Researcher: The target is a pyruvate/ketoisovalerate oxidoreductase catalytic domain-containing protein: MNIRFTGFGGQGIILSGVIYGWAAILDNKNAIQTQSYGSSARGGACKCDVIIQDSYIYELVPSGNDILVAFSQPAFEKYKKSLIKNGLLFYDSDLVNIDKFDAESYSISATDIAFKEFGQKLFANIIMLGFLNAKTSIINPEAIEESIRHYVPSKFADTNIKAFKLGMKLN

The starting design is a nanobody: QVQLVESGGGLVQAGDSLRLSCAASGRTGGLRAMGWFRQAPGKERERVASIDLSSGSTDYADSVKGRFTISRDNAKRTLYLQMNTLKPEDTAVYYCAAMLLRMWLYWGQGTQVTVSS

In silico complex, binder last:
């Protein structure tokens, strides 16, 4: 399973990948996480890849992304071709217009929901993690909550857990 | 969100047949394959049989080839494993599994098959 989180720097793209990769380890899976920051020549897009494998079965993971998560239009345009045939696209509908892109896709207004529910747009990435995991059930939700508590400052942990849980309830 | 529930396991004698069933419920996009795996005590879990959901192509472990048949009923969302000419070495917990995209992600609770001499 190869998952790519994409967007601009400051949208918590790397944090989303780190949280999800560690949650996979807590859920008794194998995981590898890699990062790449955009340059000014690339419009500042960044990405974080998480490769998750079942601990019972060791198979080589082919190239390309099974799942692409997009938080900006430039990142979507840059990385949309990395999605495999029959792969899944997740995107923030406040920030990305996919037009007629031929992929099975799921979207939420993660930025608007983050602002309305928590007063800050920065929770959009965690809401999207909840939505992604509810649609796919890749990782046990309790492992994701524990990973959030590990990586976010303790004073923000409960708010991020609420954001994650809210994302799991969205359609 | 895919739930898998196995049935049809039990205690049988060598040479007998069993049919395992796996009911699938829920839905995610990107399901590629379904299969049967087994795990004997002290051994690693191994693939027994699989079926590709788009092509219908089947694959079998060498140890069961010619004896076991995987099949699927799309309308009932049910996977079957027909196990013929059972041997004591077929004794294991049998798991139904579904592949999301490129990963065997969804697993049933397992059903015990015991083949006595």
């Amino acid at each position: 399973m190869n998952i790519r989180f994409t967007g601009f720097g400051g949208q918590g793209i790397i944090l989303s990948g780190v949280i999800y990769g560690w949650a996979a380890i807590l859920d008794n899976k194998n995981a590898i996480q890699t990062q790449s920051y955009g340059s000014s020549a690339r419009g500042g897009a960044c990405k974080c890849d998480v490769i998750i494998q079942d601990s019972y079965i060791y198979e080589l993971v082919p190239s390309g992304n099974d799942i692409l998560v997009a938080f900006s239009q430039p990142a979507f345009e840059k990385y949309k071709k990395s999605l495999i045939k029959n792969g899944l696209l997740f995107y923030d509908s406040d920030l990305v217009n996919i037009d007629k892109f031929d992929a099975e896709s799921y979207s939420i207004s993660a930025t608007d929901i983050a602002f309305k529910e928590f007063g800050q747009k920065l929770f959009a990435n965690i809401i999207m993690l909840g939505f992604l995991n509810a649609k796919t059930s890749i990782i046990n939700p309790e492992a994701i909550e524990e990973s959030i508590r590990h990586y976010v400052p303790s004073k923000f942990a409960d708010t991020n857990i609420k954001a994650f849980k809210l994302g799991m309830k969205l359609n | 969100q895919v739930q898998l529930v196995e049935s049809g396991g039990g205690l049988v004698q060598a040479g007998d047949s069993l049919r395992l069933s796996c009911a699938a419920s829920g839905r995610t996009g990107g399901l590629r394959a379904m299969g049967w795996f087994r795990q004997a005590p002290g051994k690693e879990r191994e693939r027994v049989a699989s079926i590709d959901l788009s092509s219908g192509s089947t694959d079998y472990a060498d140890s069961v080839k010619g004896r076991f048949t995987i099949s699927r009923d799309n309308a009932k969302r049910t996977l079957y494993l027909q196990m013929n000419t059972l041997k004591p070495e077929d004794t294991a917990v049998y798991y139904c599994a579904a592949m999301l995209l490129r990963m065997w992600l969804y697993w049933g609770q397992g059903t015990q098959v015991t083949v006595s001499s």

Numbering is sequential along each chain, not an antibody scheme. How does it sit?

Modeller: Mostly on its CDR3 loop. Binder L101 lies against target M1, I67 and L88, while binder R102 forms a salt bridge with target D66. Framework residues F37, R45 and W107 cover the target's Y56 and I57. All structures and outcomes here are computed rather than measured, so any effect on binding may be mistaken.

Researcher: The first round is T28M, in CDR1, where the threonine has no steady contact with the target.

Modeller: It scores level with the starting design, which remains the running best. The methionine finds no lasting partner either.

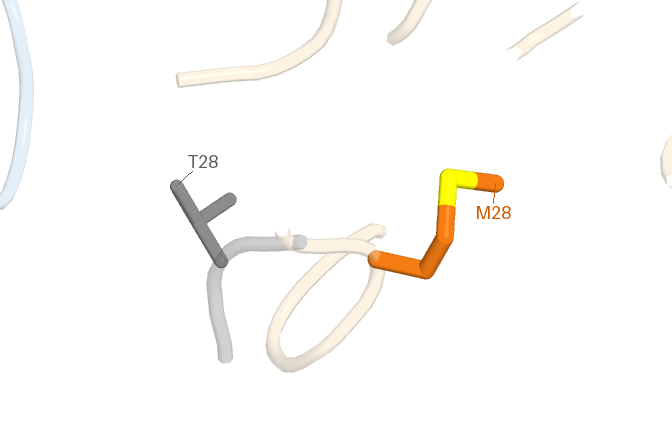
T28M, with no target residue near enough to draw; close-ups show old side chains gray, new ones orange and target residues blue. Only one of the repeated predictions is pictured each time, with dashes for its possible hydrogen bonds; the text counts only contacts that most of the models share.

Researcher: What about L100T/L101S/Y106L in CDR3? L100 touches target T136, L101 covers the patch around target I67, and binder Y106 hydrogen-bonds to the T136 backbone.

Modeller: That scores far below the running best, with no reliable pose. Small polar side chains probably cover the greasy patch poorly, though no single substitution can be blamed.

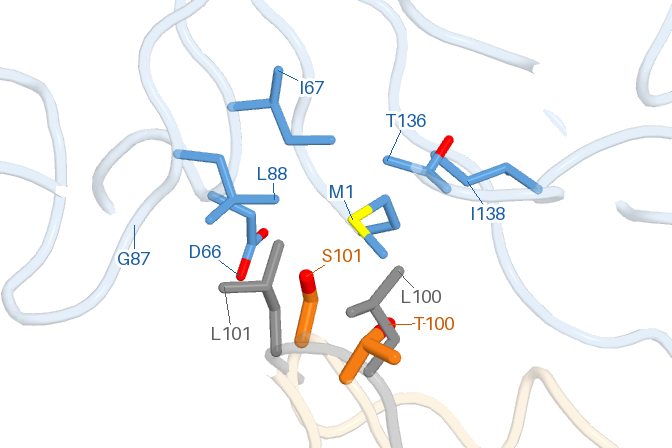
L100T/L101S overlaid on the earlier pose, near target M1, I67, L88 and T136.

Researcher: And L100N/L105R/Y106D? L100 and binder Y106 meet target T136, and L105 rests on target I138.

Modeller: It also scores far below, and its placement is uncertain. Trading leucines for polar and charged groups may strip away nonpolar contact.

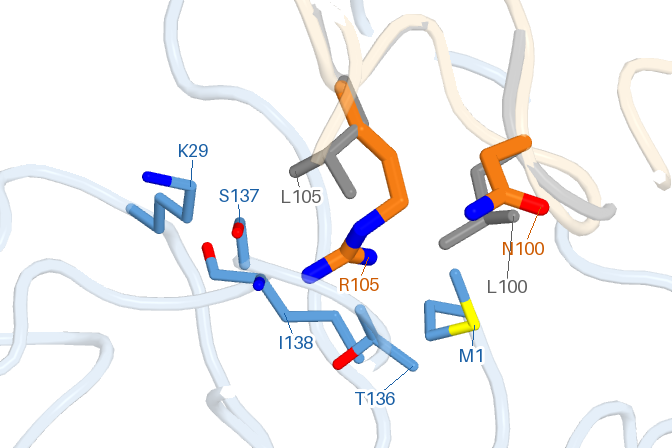
L100N/L105R overlaid on the earlier pose, near target M1, T136 and I138.

Researcher: Next is M103L. The methionine reaches target M1, K29, I52, Q53 and D54.

Modeller: The variant scores below the running best and has no dependable pose. Both residues are hydrophobic, so shape is a likelier cause than polarity: branched leucine may fit less easily.

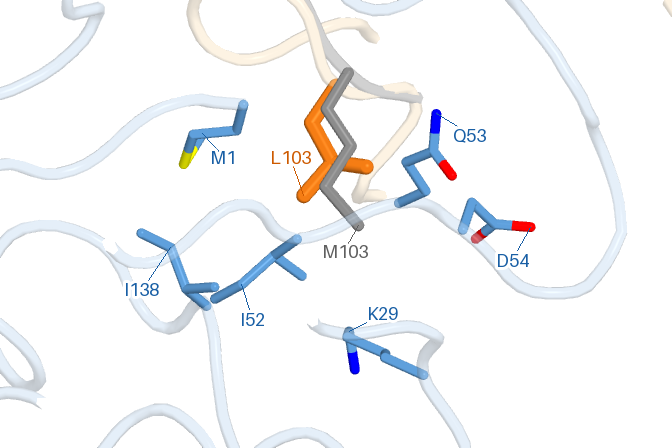
M103L beside target M1, K29, I52, Q53 and D54.

Researcher: Take T28M/L101T/Y106H. T28 is free, L101 lies on target I67 and L88, and binder Y106 bonds to target T136.

Modeller: This scores far below, without a trustworthy pose. T28M alone is neutral, so suspicion falls on the other two, perhaps on threonine's smaller nonpolar surface at 101.

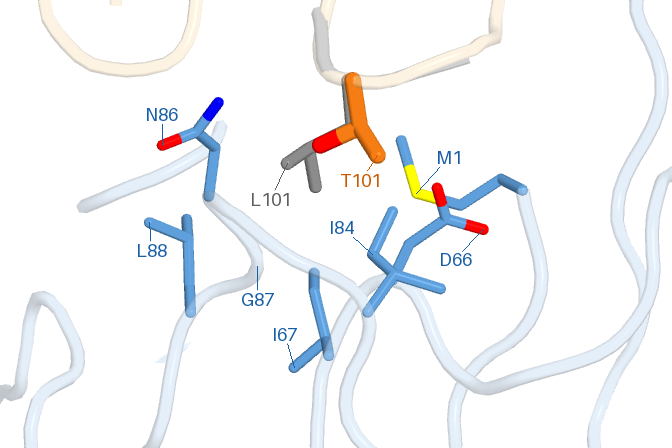
L101T overlaid on the earlier pose, near target M1, I67 and L88.

Researcher: How about G30F/Y106Q? G30 in CDR1 has no steady contact, and binder Y106 has its backbone bond to target T136.

Modeller: The pair scores above the starting design and becomes the running best. F30 settles against target L88, E104, Y106 and K135, and binder R27 gains a hydrogen bond to the target's A134 backbone. Q106 only grazes target S137. The ring plausibly helps by covering unused surface, but the two substitutions aren't separated.

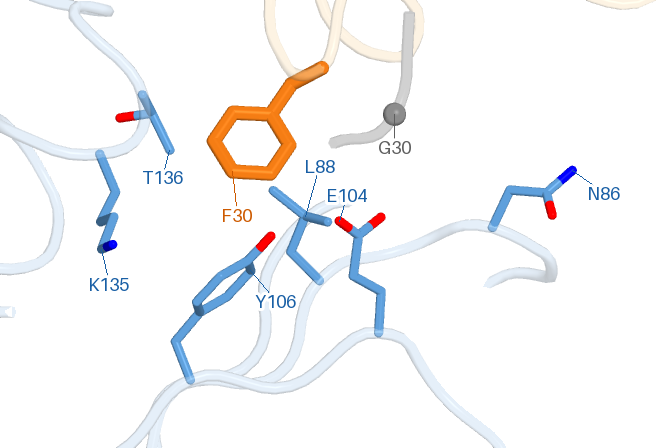
G30F among target L88, E104, Y106 and K135.

Researcher: On that design, M103S. The methionine now touches target M1, K29, I52 and Q53.

Modeller: Serine scores above the running best and is carried forward. It touches target M1 and hydrogen-bonds to its backbone. Binder L105 picks up target D54 and W104 regains target I57, although W107 loses its bond to D54. A small polar residue seemingly satisfies the backbone here while letting its neighbours settle.

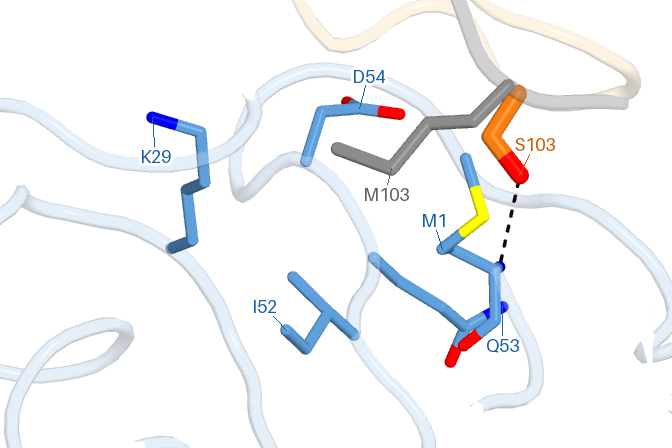
M103S beside target M1, K29, I52 and Q53.

Researcher: Then F30R, replacing the ring that lies on target L88, Y106, K135 and T136?

Modeller: It scores far below. Yet the arginine forms a salt bridge with target E104, hydrogen-bonds to target Y106 and the K135 backbone, and still touches L88. Presumably those polar bonds don't repay the cost of removing water from a charged group and losing the ring's fit.

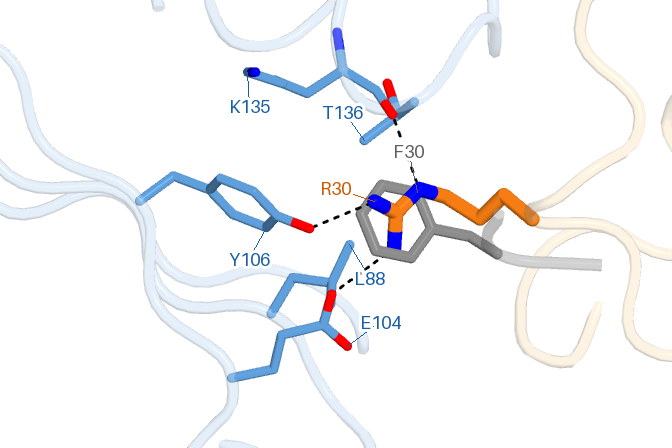
F30R among target L88, E104, Y106, K135 and T136.

Researcher: Consider R32E/L101R/S103R. R32 in CDR1 brushes target N86 and E104, L101 covers target I67 and L88, and S103 bonds to target M1.

Modeller: The combination scores far below the running best, with no convincing pose. Charge on the hydrophobic patch, crowding at 103 or repulsion from target E104 could each contribute.

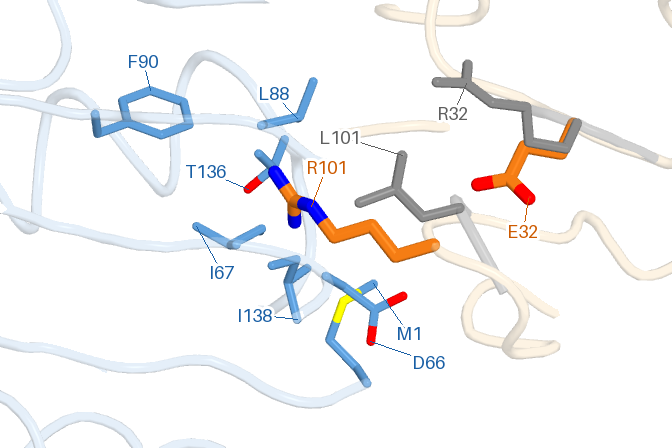
R32E/L101R overlaid on the earlier pose, near target M1, D66, I67 and L88.

Researcher: What of S103L/Q106Y? S103 bonds to the backbone of target M1, and Q106 now bonds to that of target S137.

Modeller: Far below the running best is where it scores. Both bonds disappear. L103 spreads over target M1, I52, Q53 and D54, the tyrosine makes only glancing contact, and binder L105 loses target M1, Q53 and D54. Bulk at 103 may push that neighbour aside.

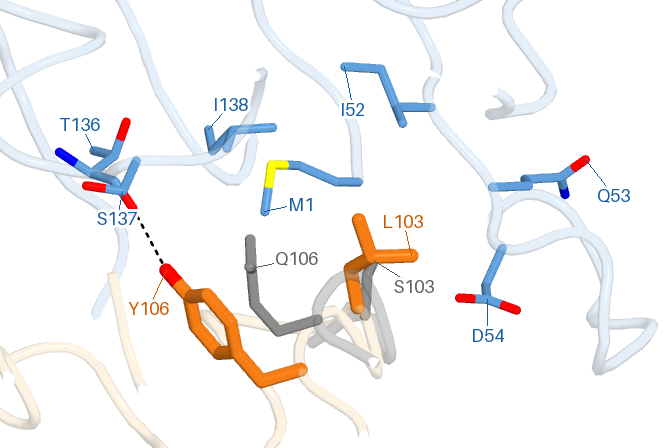
S103L/Q106Y near target M1, I52, D54 and S137.

Researcher: Now L100G/L101S. L100 sits on target M1 and I138, and L101 on target M1, D66, I67 and L88.

Modeller: It scores far below, and no pose is dependable. Removing both leucines likely leaves that surface uncovered, and glycine may loosen the loop.

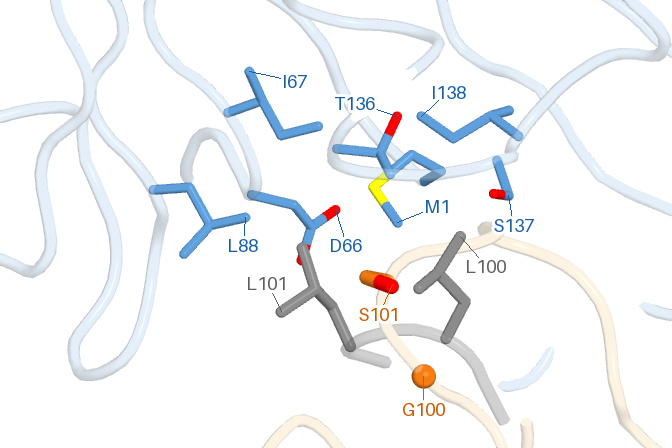
L100G/L101S near target M1, I67, L88 and I138.

Researcher: And L100N/L105T? L100 has those same partners, while L105 touches target M1, K29, Q53 and D54.

Modeller: Again the variant scores far below, with its position unresolved. Every replacement of L100 so far accompanies a large drop, suggesting that the leucine matters, but none comes alone.

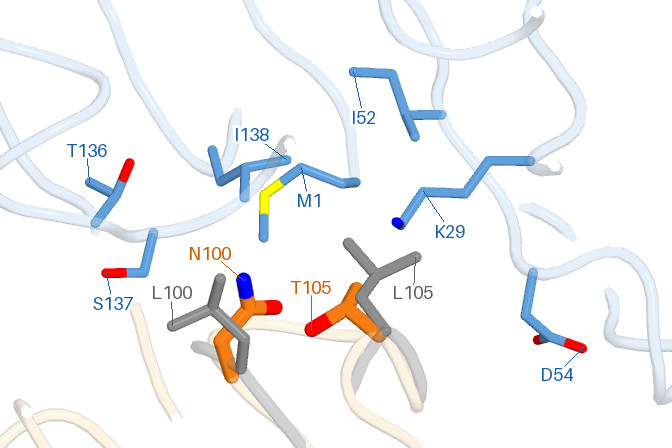
L100N/L105T overlaid on the earlier pose, near target M1, K29 and I138.

Researcher: The next round is T28M/G29K/L105H. Binder T28 and G29 have no steady partners, and L105 lies against target M1, K29, Q53 and D54.

Modeller: This scores above the running best and replaces it. Binder K29 hydrogen-bonds to target Y106. H105 nestles against target K29 and I138, bonding to the I138 backbone and, through its own backbone, to target K29. Binder W107 recovers its bond to target D54, while Q106 loses its bond to target S137. M28 still touches nothing steadily, so the lysine, the histidine or both probably account for the gain.

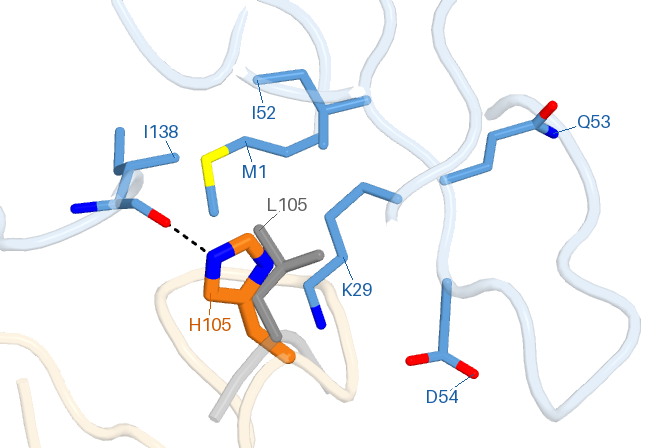
L105H beside target M1, K29, D54 and I138.

Researcher: From there, S103M/H105L. S103 bonds to target M1, and H105 to target K29 and I138.

Modeller: Restoring the original residues scores below the running best. M103 contacts target M1, I52 and Q53, and L105 keeps only target I138. The lost hydrogen bonds are a plausible cause.

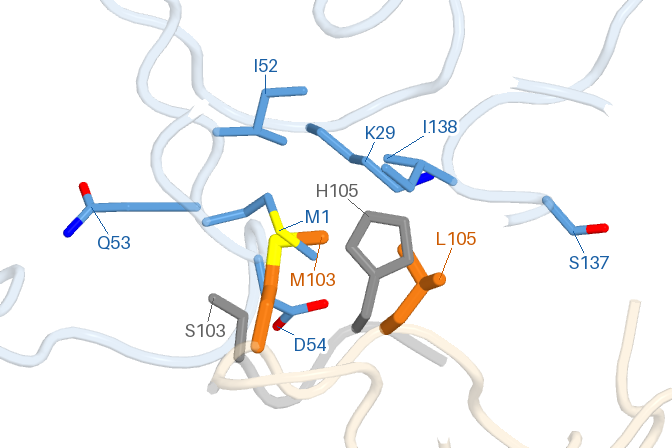
S103M/H105L near target M1, K29, I52 and I138.

Researcher: What about F30K/L100D/R102S? F30 covers target L88 and Y106, and L100 target M1 and I138. R102 pairs with target D66 and bonds to the backbone of target S63 and G64.

Modeller: The result scores far below, with no credible pose. Charges replace nonpolar contacts and the salt bridge partner is removed, so any of these could be responsible.

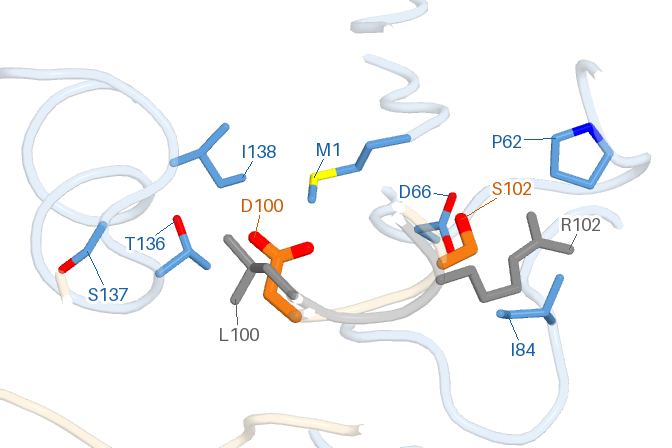
L100D/R102S overlaid on the earlier pose, near target M1, D66 and I138.

Researcher: Then R27D/R102N/S103R? R27 now bonds to the backbone of target K135, R102 pairs with target D66, and S103 bonds to target M1.

Modeller: It scores far below the running best. D27 bonds to target S137 instead, and N102 merely skims target D66, I84 and K85. R103 takes over the salt bridge with D66, but the backbone bonds made by all three old residues are gone. Supplying the charge from next door apparently isn't enough.

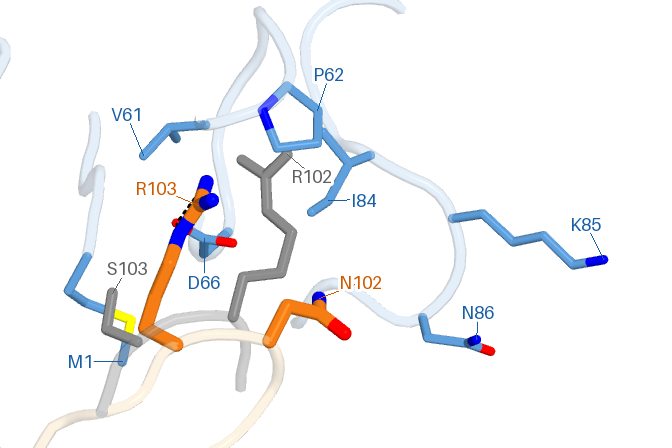
R102N/S103R near target M1, V61, D66 and I84.

Researcher: And S103L/H105L, where serine bonds to target M1 and histidine to target K29 and I138?

Modeller: The two leucines score below the running best. L103 touches target M1, I52, Q53 and D54, and L105 only target I138. Binder R27 loses its bond to target K135, and R45 and W104 slip off target I57. Here too, greasy contact seems a poor exchange for hydrogen bonds.

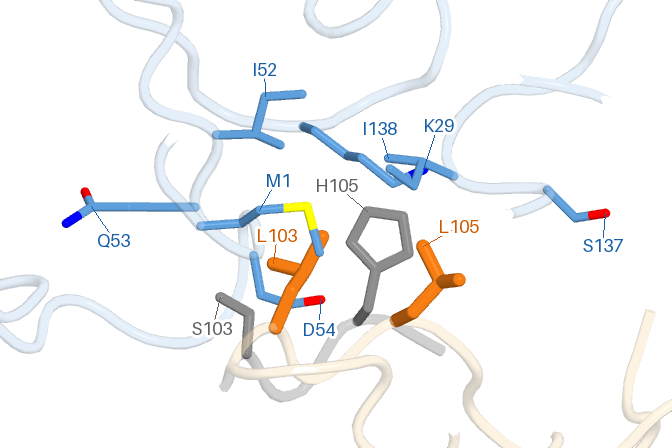
S103L/H105L near target M1, K29, D54 and I138.

Researcher: What does F30W/S103W/H105E do? F30 lies on target L88 and Y106, S103 on target M1, and H105 on target K29 and I138.

Modeller: It scores far below and yields no reliable pose. Tryptophan may be too large at either site, and glutamate could be repelled by target D54. These effects can't be told apart.

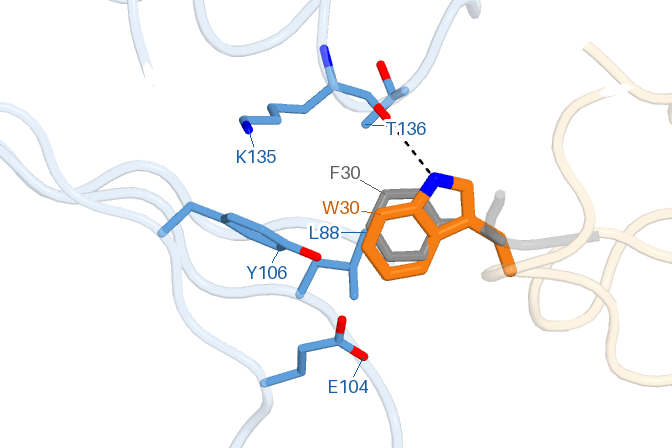
F30W among target L88, E104, Y106, K135 and T136.

Researcher: Which design is best overall?

Modeller: The one carrying T28M/G29K/G30F/M103S/L105H/Y106Q. It scores far above the start, and its predicted interface is confident.

Its sequence is: QVQLVESGGGLVQAGDSLRLSCAASGRMKFLRAMGWFRQAPGKERERVASIDLSSGSTDYADSVKGRFTISRDNAKRTLYLQMNTLKPEDTAVYYCAAMLLRSWHQWGQGTQVTVSS

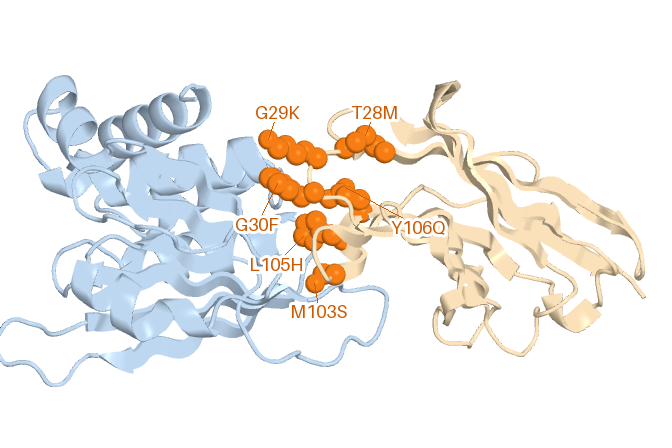
The final complex, target pale blue and binder pale orange, with side chains that differ from the start as orange spheres.

Researcher: So what does this target want from a binder?

Modeller: The predictions favor a nonpolar centre with well-placed hydrogen bonds around it. That means leucines at binder 100 and 101 over target M1, I67, L88 and I138, and phenylalanine at 30 against target L88 and Y106. Binder R102 holds target D66 and the nearby backbone, while the framework covers target Y56 and I57.

At binder 103 they favor a small serine that bonds to the target's M1 backbone. H105 and binder K29 add hydrogen bonds in the best design, though neither is tested alone, and position 28 seems indifferent between threonine and methionine. They disfavor bulk at 103, charge at 30, and combinations that remove the central leucines or R102. A new salt bridge is no guarantee of better predicted binding when it displaces a residue that already fits.